# Changes to an antibody Fv against a phage head-tail adapter protein

The target is a phage head-tail adapter protein from Enterococcus.

Target (residues unprefixed): MRYDEKVEFRIEKKEYDSKQGKEITRVTEFKERRANVTDASQEVMQVAFGDWRKGTKVIRLLSQIPFNPTHVIYQNRKYKVAMKRQPSRKSAFVVEEVSS

Starting Fv (H: heavy, L: light, each numbered sequentially): VH: QVQLVQSGAEVKKPGASVKVSCKASGYTFTDFNIHWVRQAPGQGLEWMGTIFMNNGKPNYAQKFQGRVSMTRDTSTSTVYMELSSLRYEDTAVYYCARRGPPDPDDDSIPSRIRLAYWGQGTLVTVSS VL: QSVLTQPASVSGSPGQSITISCTGTSSGEVFIDAVSWYQQHPGKAPKLMIYEASKRPSGVSSRFSGSKSGNTASLTISGLQAEDEADYYCFSVDLKRFLVFGGGTKLTVL

Folding the sequences together gives this model.
């Protein structure tokens, strides 16, 4: 298993910006890590989500992220964190691509 | 109200097959997957597999691959679990189960896998 | 053996609080964030008590609460009552095994 993919973990919050008079997205924390990134298996997604969703990834790290990320940027695509696990000093994330 | 009503207890010999039914009512049958879970006497719960109601395709736990078949009949709102080549250790209560109602604000994986509705269970006894 | 580890038994006296743990093993890829907890009385189907590690369905007593830390989910029962004597199971998703139950915990009320 190789841990050589570049992944950025973020906390994104939606906030009202009175200067623009609209809701904006603000990044309040971010951290880049090297990770293993794979596609989630269709069988796991069907059991867990009730249908298969293209673009779901499993991201595995040899370290933990020092905050609770809401989003991930990988290969210039944005993903929402669906669930995470942090066994010992490692972590894994199941992430779903955000449609724009 | 959601109900899952299962077929009655069965006694089978080793090597036979058993087919347990689970009739659903009180909701749109094709909107929710059905899980099968068994429990041997004095033992814990064991997930056997899930049938997806939108397309009728099952996913089985590896332990049961090749021996289990999960099917549905949409005209009767009934799910079936068939276990073949029965062994003494297949003696168990077999349950069907469904997830809880959708949360309009939270349809994440953790929300979807909860098993809120259960059938009454079907005892299958394997003896010679 | 399950990839979710629970103690085989726990006990407590009426009025006390007890905690049942559910820990993902190193051989599994279980997501504690998704844990749900089930109560089972003898001869009965399981009843959902907690889901998403800490959410309580309507109709479940507030004496039941769930939490998580690291790779361990916990079910806490406060104000222990005789009717709480039952078997308790945790349940979640594993990337290899799909859905898994913990081995179960027998709660005895003394």
């Amino acid at each position: 298993m190789r841990y050589d993919e570049k992944v950025e973990f973020r906390i994104e919050k939606k906030e009202y910006d009175s200067k623009q008079g609209k809701e904006i997205t603000r990044v309040t924390e971010f951290k880049e890590r090297r990770a293993n990134v794979t596609d989630a298996s269709q069988e796991v997604m069907q059991v867990a989500f009730g249908d298969w969703r293209k673009g779901t990834k499993v991201i595995r790290l040899l370290s933990q992220i020092p905050f609770n990320p809401t989003h991930v940027i990988y290969q210039n695509r944005k993903y929402k964190v669906a669930m995470k696990r942090q066994p010992s000093r490692k972590s894994a994330f199941v992430v779903e691509e955000v449609s724009s | 109200q959601v109900q899952l009503v299962q077929s009655g207890a069965e006694v089978k010999k080793p090597g036979a097959s058993v087919k347990v039914s689970c009739k659903a009512s009180g909701y749109t049958f094709t909107d929710f997957n059905i899980h099968w879970v068994r429990q041997a006497p004095g033992q814990g719960l064991e997930w056997m597999g899930t049938i997806f109601m939108n397309n009728g395709k099952p996913n089985y736990a590896q332990k049961f691959q090749g021996r289990v078949s999960m099917t549905r009949d949409t005209s009767t709102s009934t799910v079936y679990m068939e276990l073949s080549s029965l062994r003494y250790e297949d003696t168990a209560v077999y349950y069907c189960a469904r997830r809880g109602p959708p949360d309009p604000d939270d349809d994440s994986i953790p929300s979807r896998i909860r098993l809120a509705y259960w059938g009454q269970g079907t005892l299958v006894t394997v003896s010679s | 053996q399950s990839v979710l580890t629970q103690p085989a038994s726990v006990s407590g006296s009426p009025g006390q609080s007890i905690t049942i743990s559910c820990t993902g093993t190193s051989s599994g890829e279980v997501f504690i964030d998704a844990v749900s907890w089930y109560q089972q009385h003898p001869g009965k189907a399981p009843k959902l008590m907690i889901y998403e590690a800490s959410k309580r369905p309507s109709g479940v007593s507030s004496r039941f609460s769930g939490s998580k830390s690291g790779n361990t989910a916990s079910l806490t029962i406060s104000g222990l009552q005789a009717e709480d004597e039952a078997d308790y199971y945790c349940f979640s998703v594993d990337l290899k095994r799909f859905l898994v139950f913990g081995g179960g915990t027998k709660l005895t009320v003394l």

All structures here are modeled, so every effect on binding is a prediction, not a measurement.

## Trial 1: L:Phe31Tyr/L:Leu95Val

L:Phe31 in CDR-L1 lies against Met83, Lys84, Arg85, Ala92 and Val94, while L:Leu95 in CDR-L3 grazes Val58 and its surroundings. What does adding a hydroxyl to one and shortening the other do?

Result: Predicted affinity is lower, and the starting design remains the template. The variant cannot be placed reliably, so contacts offer no explanation.

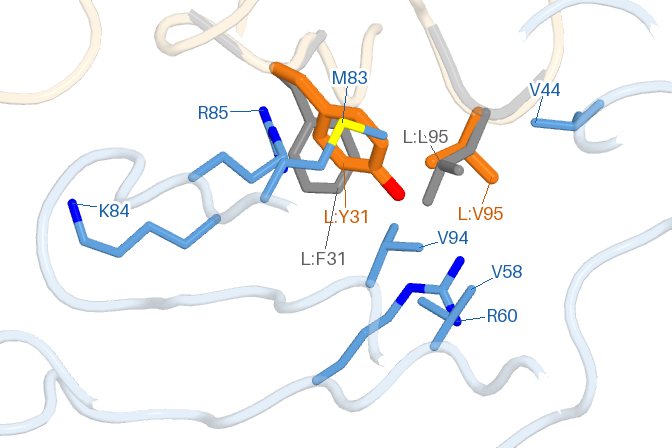
L:Phe31Tyr/L:Leu95Val is overlaid on the earlier pose near Val58 and Met83, with old side chains gray, new ones orange and target residues blue. Only one of the repeated predictions is pictured each time, with dashes for its possible hydrogen bonds; some don't hold up in repeat predictions, and the text doesn't count them.

## Trial 2: H:Arg112Val/L:Val30Glu

H:Arg112 in CDR-H3 touches Phe49 near the like-charged Arg53, and the L:Val30 backbone hydrogen-bonds to Arg85. How do valine and glutamate fare?

Result: The pair is predicted to be very harmful, leaving no dependable binding mode. Any relief of repulsion is apparently outweighed.

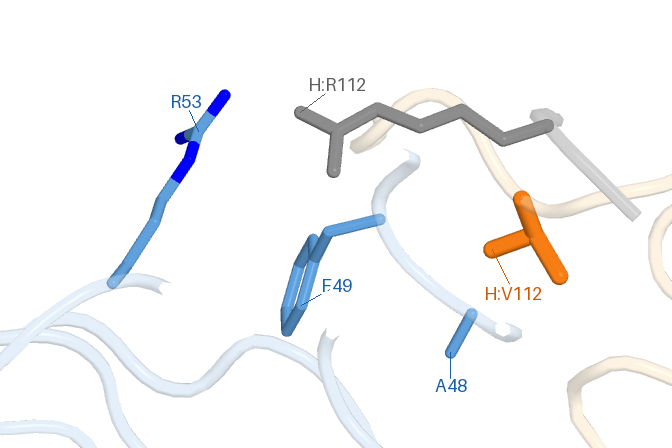
H:Arg112Val is overlaid on the earlier pose beside Phe49 and Arg53.

## Trial 3: H:Asn59Met/L:Asp33Gln

H:Asn59 in CDR-H2 contacts Glu43 and Val47, and L:Asp33 in CDR-L1 contacts Met83 and Lys84. They hydrogen-bond to the Glu43 and Lys84 backbones, respectively. Do longer side chains matter?

Result: The changes are predicted to be neutral and are not kept. H:Met59 retains the packing without the hydrogen bond, while L:Gln33 bonds to the Ala82 and Lys84 backbones, perhaps compensating.

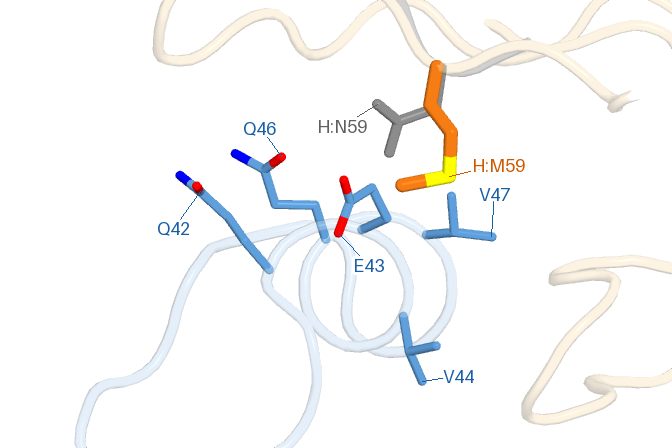
H:Asn59Met is shown with Glu43 and Val47.

## Trial 4: H:Pro110Tyr/H:Arg112Leu/L:Glu29Gln

H:Pro110 brushes Ala82, H:Arg112 rests on Phe49, and L:Glu29 forms a salt bridge with Arg60. What follows from adding an aromatic ring and removing both charges?

Result: This variant is expected to be a much weaker binder. Losing the salt bridge may contribute, but the complex is too uncertain to tell.

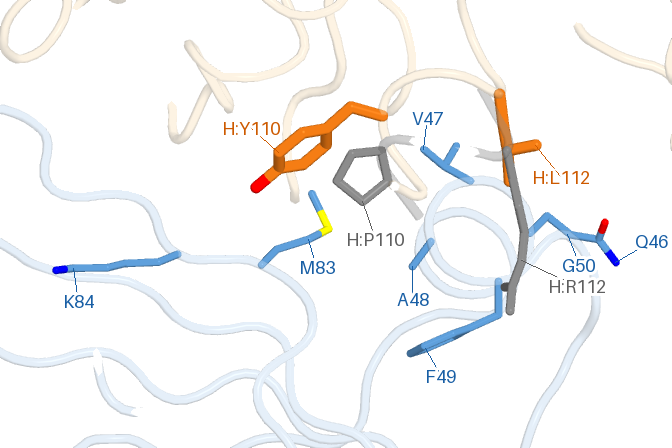
H:Pro110Tyr/H:Arg112Leu appears with Phe49 and Met83.

## Trial 5: H:Ile109Val/L:Phe98Lys

H:Ile109 in CDR-H3 meets Phe49 and Ala82, and L:Phe98 in CDR-L3 covers Val44 and Val47. What if the first shrinks and the second becomes charged?

Result: Predicted affinity is about the same, and the template stays. H:Val109 adds Met83, while L:Lys98 trades nonpolar packing for a salt bridge with Glu43, possibly an even exchange.

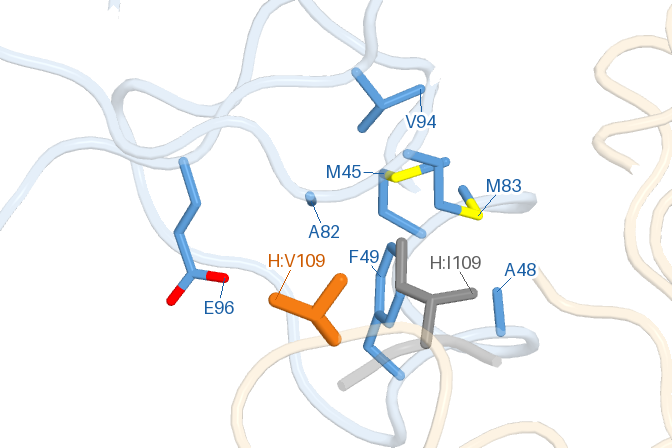
H:Ile109Val is drawn with Phe49, Ala82 and Met83.

## Trial 6: H:Thr50Val/H:Phe52Leu/H:Ile113Leu

In CDR-H2, H:Thr50 scarcely reaches Val47 and H:Phe52 leans on Gln46 and Val47. H:Ile113 in CDR-H3 touches Ala48. How do these aliphatic replacements compare?

Result: Together they are expected to enhance affinity greatly, and the variant becomes the template. H:Val50 meets Val47, H:Leu52 keeps Gln46, and H:Leu113 adds Phe49. Elsewhere, L:Phe31 gains Phe93, while H:Asn59 loses its hydrogen bond. A closer nonpolar fit seems likely, though no single change can be credited.

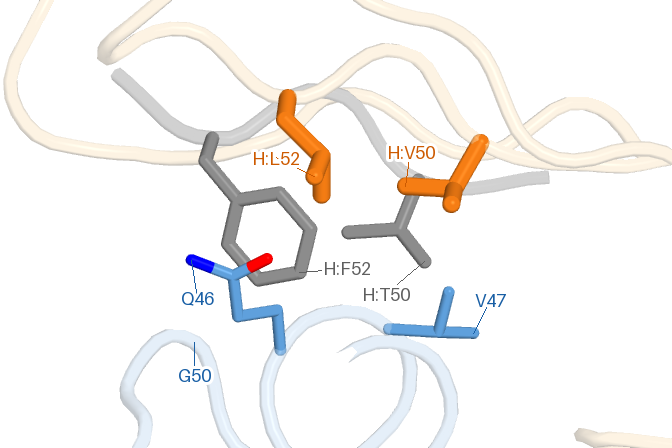
H:Thr50Val/H:Phe52Leu is shown beside Gln46 and Val47.

## Trial 7: H:Leu52Pro/L:Phe31Ser

H:Leu52 touches Gln46, and L:Phe31 spans the strands carrying Met83 and Val94. What do proline and serine do here?

Result: They are predicted to be strongly deleterious, with no trustworthy placement. Serine probably forfeits the ring's packing, and proline may distort CDR-H2.

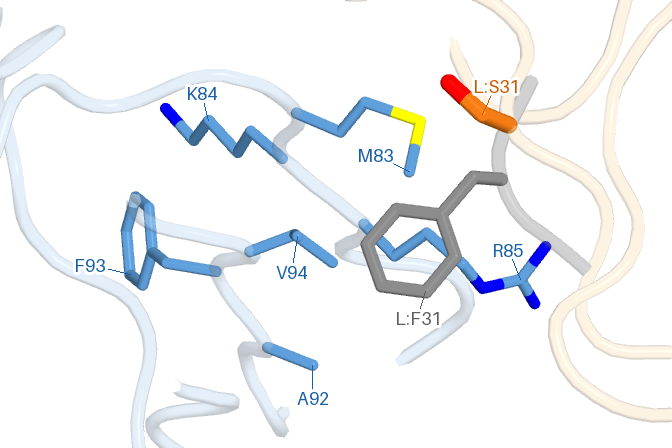
L:Phe31Ser appears with Met83, Arg85 and Val94.

## Trial 8: H:Arg112Gln/H:Leu113Val

H:Arg112 sits on Phe49 near Arg53, and H:Leu113 covers Ala48 and Phe49. How does an uncharged, smaller pair perform?

Result: It is expected to reduce affinity. H:Gln112 adds Met83 and H:Val113 makes a backbone hydrogen bond with Ala48, but H:Ile109 loses Met45 and Phe49, and H:Asn33 its bond to Gln46. These indirect losses may outweigh the gains.

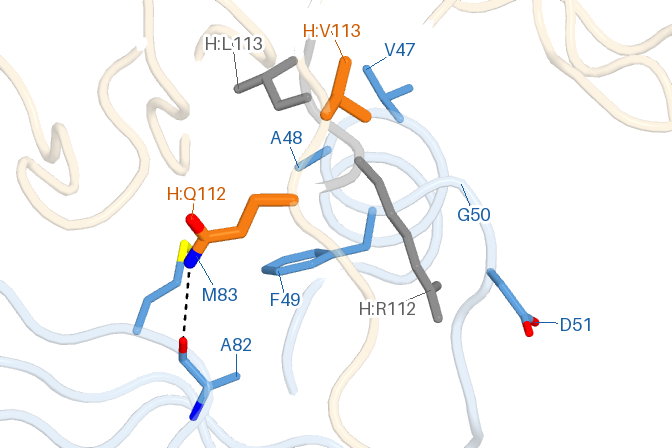
H:Arg112Gln/H:Leu113Val is drawn with Ala48, Phe49 and Met83.

## Trial 9: L:Glu29Tyr/L:Leu95Pro

L:Glu29 pairs with Arg60, and L:Leu95 rests against Val58. What happens with tyrosine and proline?

Result: Predicted affinity is far lower. No reliable complex emerges, but tyrosine cannot form the salt bridge and proline may strain CDR-L3.

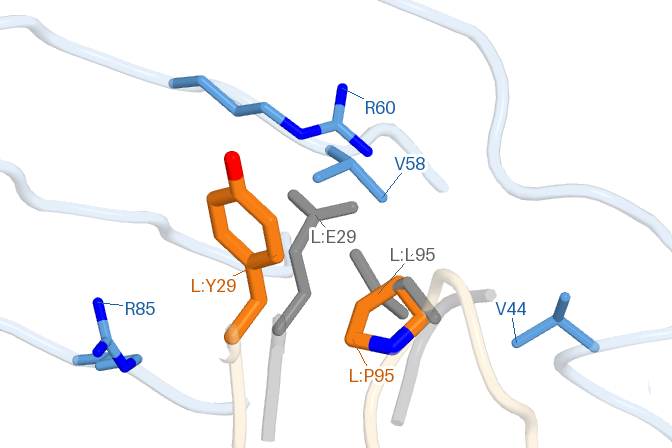
L:Glu29Tyr/L:Leu95Pro is shown with Val58 and Arg60.

## Trial 10: H:Ile109Leu/L:Val93Ile

H:Ile109 contacts Met45, Phe49, Ala82 and Glu96, while L:Val93 in CDR-L3 touches Ala48 and Phe49. Does moving a branch and adding a carbon matter?

Result: The pair is predicted to be beneficial and joins the template. H:Leu109 contacts Phe49, Arg53 and Glu96, and the H:Asp107 backbone bonds to Arg53. L:Ile93 adds Val44 and Met83, plausibly filling nonpolar space between helix and strand.

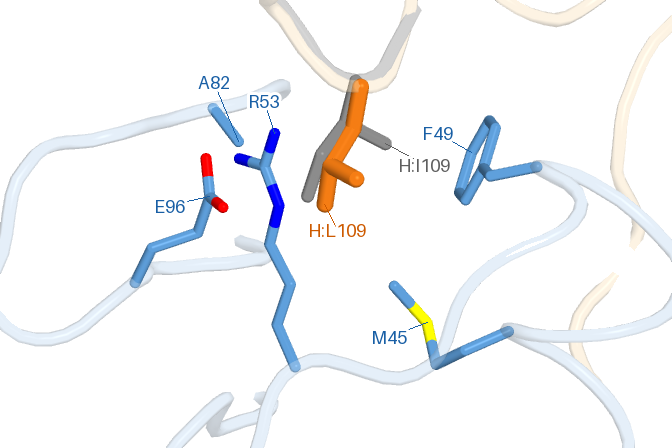
H:Ile109Leu appears with Phe49, Arg53 and Glu96.

## Trial 11: L:Phe31Tyr/L:Asp33Ile

L:Phe31 lies across the target's strands, while L:Asp33 touches Met83 and hydrogen-bonds to the Lys84 backbone. What if the first gains polarity and the second loses it?

Result: A much weaker binder is expected. Its placement is uncertain, although isoleucine's side chain cannot supply that hydrogen bond.

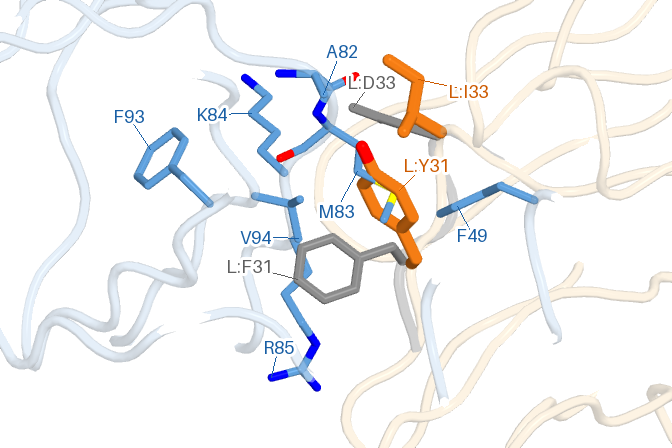
L:Phe31Tyr/L:Asp33Ile is overlaid on the earlier pose near Met83 and Lys84.

## Trial 12: H:Leu52Phe/L:Leu95Phe

H:Leu52 meets Gln46, and L:Leu95 meets Val58. What do aromatic rings bring?

Result: The changes are predicted to be harmful. H:Phe52 adds Val47 and L:Phe95 adds Val44, Met45 and Val94, while H:Leu109 loses Arg53. The contacts do not readily explain the outcome, though crowding is possible.

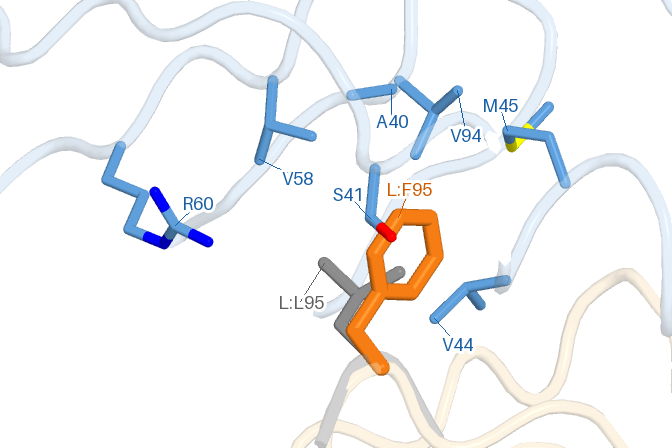
L:Leu95Phe is drawn among Val44, Met45, Val58 and Val94.

## Trial 13: L:Gly28Lys/L:Phe31Tyr

The L:Gly28 backbone hydrogen-bonds to Arg85, which L:Phe31 also touches. How does CDR-L1 respond to lysine and tyrosine?

Result: The pair is expected to reduce affinity sharply. L:Lys28 keeps the bond, but L:Tyr31 loses Phe93, and H:Asp107 and H:Leu109 lose Arg53. Positive charge near Arg85 may add a penalty.

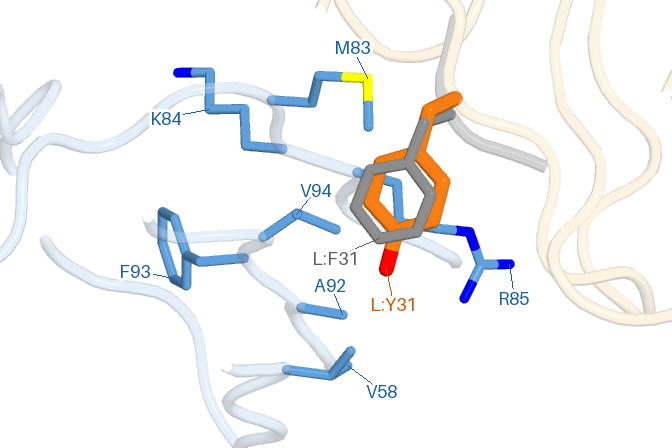
L:Phe31Tyr is shown with Arg85, Phe93 and Val94.

## Trial 14: H:Leu113Glu/L:Phe31Tyr

H:Leu113 covers Ala48 and Phe49, and L:Phe31 covers the strands around Met83. What do more polar replacements do?

Result: Predicted affinity is lower. H:Glu113 gains a backbone hydrogen bond with Ala48, but both it and H:Leu109 lose Phe49, while L:Tyr31 keeps the ring's contacts. A carboxylate probably suits this nonpolar patch poorly, though tyrosine may share the cost.

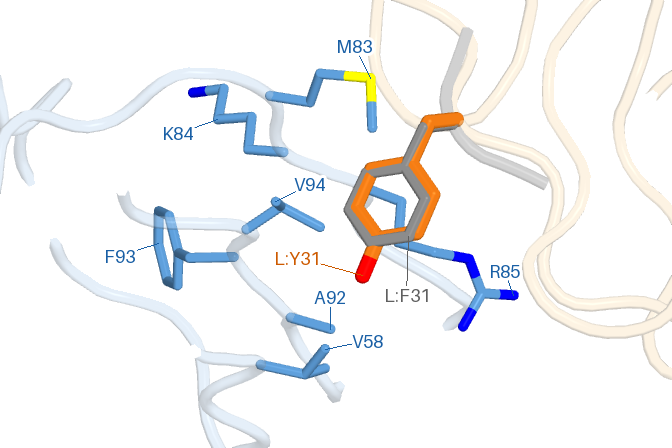
L:Phe31Tyr appears with Met83, Ala92 and Phe93.

## Trial 15: L:Asp33Thr/L:Leu95Phe

L:Asp33 touches Met83 and bonds to the Lys84 backbone, and L:Leu95 contacts Val58. How do threonine and phenylalanine compare?

Result: They are predicted to be highly deleterious. L:Thr33 keeps the bond but shifts its packing from Met83 to Lys84, and L:Phe95 adds Val44 and Val94. Lost negative charge near Lys84 or excess bulk could be responsible.

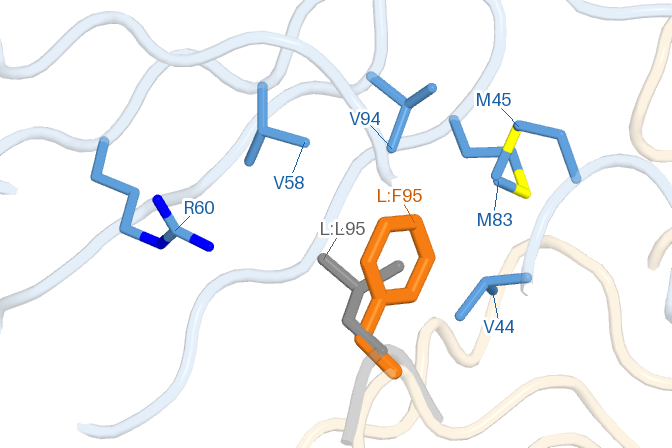
L:Leu95Phe is shown with Val44, Val58 and Val94.

## Trial 16: H:Val50Thr/L:Gly28Ser

H:Val50 rests on Val47, and L:Gly28 bonds to Arg85 through its backbone. What does a hydroxyl at each site do?

Result: The pair is predicted to be helpful and enters the template. Both contacts persist. H:Asn33 regains its bond to Gln46 and H:Leu52 reaches Val47, while H:Trp47 loses Val47 and H:Asp107 and H:Leu109 lose Arg53. Serine may steady CDR-L1, but the cause is unclear.

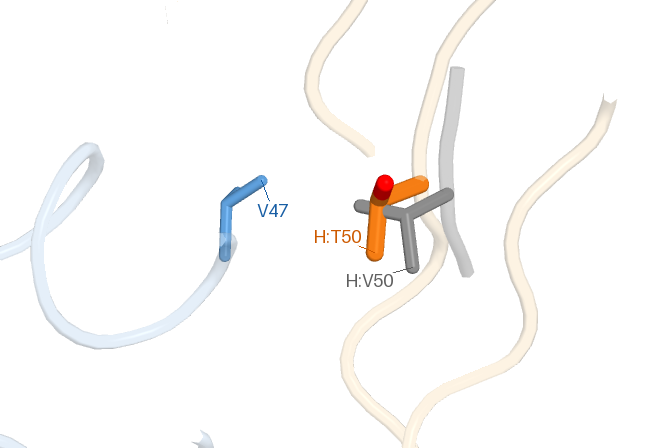
H:Val50Thr is drawn beside Val47.

## Trial 17: H:Leu52Ser/L:Glu29Asp/L:Phe98Gly

H:Leu52 touches Gln46 and Val47, L:Glu29 pairs with Arg60, and L:Phe98 covers Glu43, Val44 and Val47. What if all three shrink?

Result: Predicted affinity is much lower. L:Asp29 keeps the salt bridge, but H:Ser52 and L:Gly98 only skim the helix, and H:Lys57 loses its salt bridge with Glu43. Uncovering the helix is the likely cost.

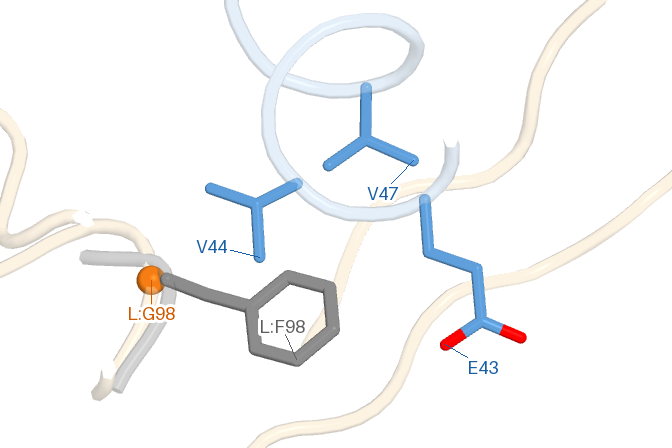
L:Phe98Gly appears with Glu43, Val44 and Val47.

## The final template

The best design comes from trial 16 and carries H:Phe52Leu/H:Ile109Leu/H:Ile113Leu/L:Gly28Ser/L:Val93Ile, with H:Thr50 restored. It is expected to be a far stronger binder than the start, and its interface is modeled with confidence.

Final Fv: VH: QVQLVQSGAEVKKPGASVKVSCKASGYTFTDFNIHWVRQAPGQGLEWMGTILMNNGKPNYAQKFQGRVSMTRDTSTSTVYMELSSLRYEDTAVYYCARRGPPDPDDDSLPSRLRLAYWGQGTLVTVSS VL: QSVLTQPASVSGSPGQSITISCTGTSSSEVFIDAVSWYQQHPGKAPKLMIYEASKRPSGVSSRFSGSKSGNTASLTISGLQAEDEADYYCFSIDLKRFLVFGGGTKLTVL

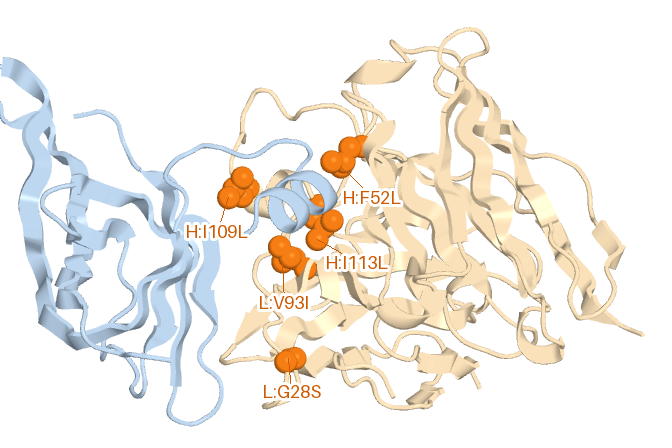
The final complex shows the target in pale blue, the binder in pale orange and side chains that differ from the start as orange spheres.

## What this target wants

The predictions favor nonpolar cover for the helix from Glu43 to Phe49, supplied by H:Leu52, H:Leu109, H:Leu113, L:Ile93 and L:Phe98. On the strands they favor L:Phe31 between Met83 and Val94, and the moderately sized L:Leu95 against Val58. Polar anchors surround this core: L:Glu29 pairs with Arg60, H:Lys57 pairs with Glu43, L:Asp33 bonds to the Lys84 backbone, and the CDR-L1 backbone bonds to Arg85.

The predictions disfavor designs that replace L:Phe31 (even with tyrosine), L:Leu95 or H:Arg112, remove the charge of L:Glu29, put proline in contact loops, or strip packing from the helix. Because changes always come in groups, each preference at a single position remains an inference.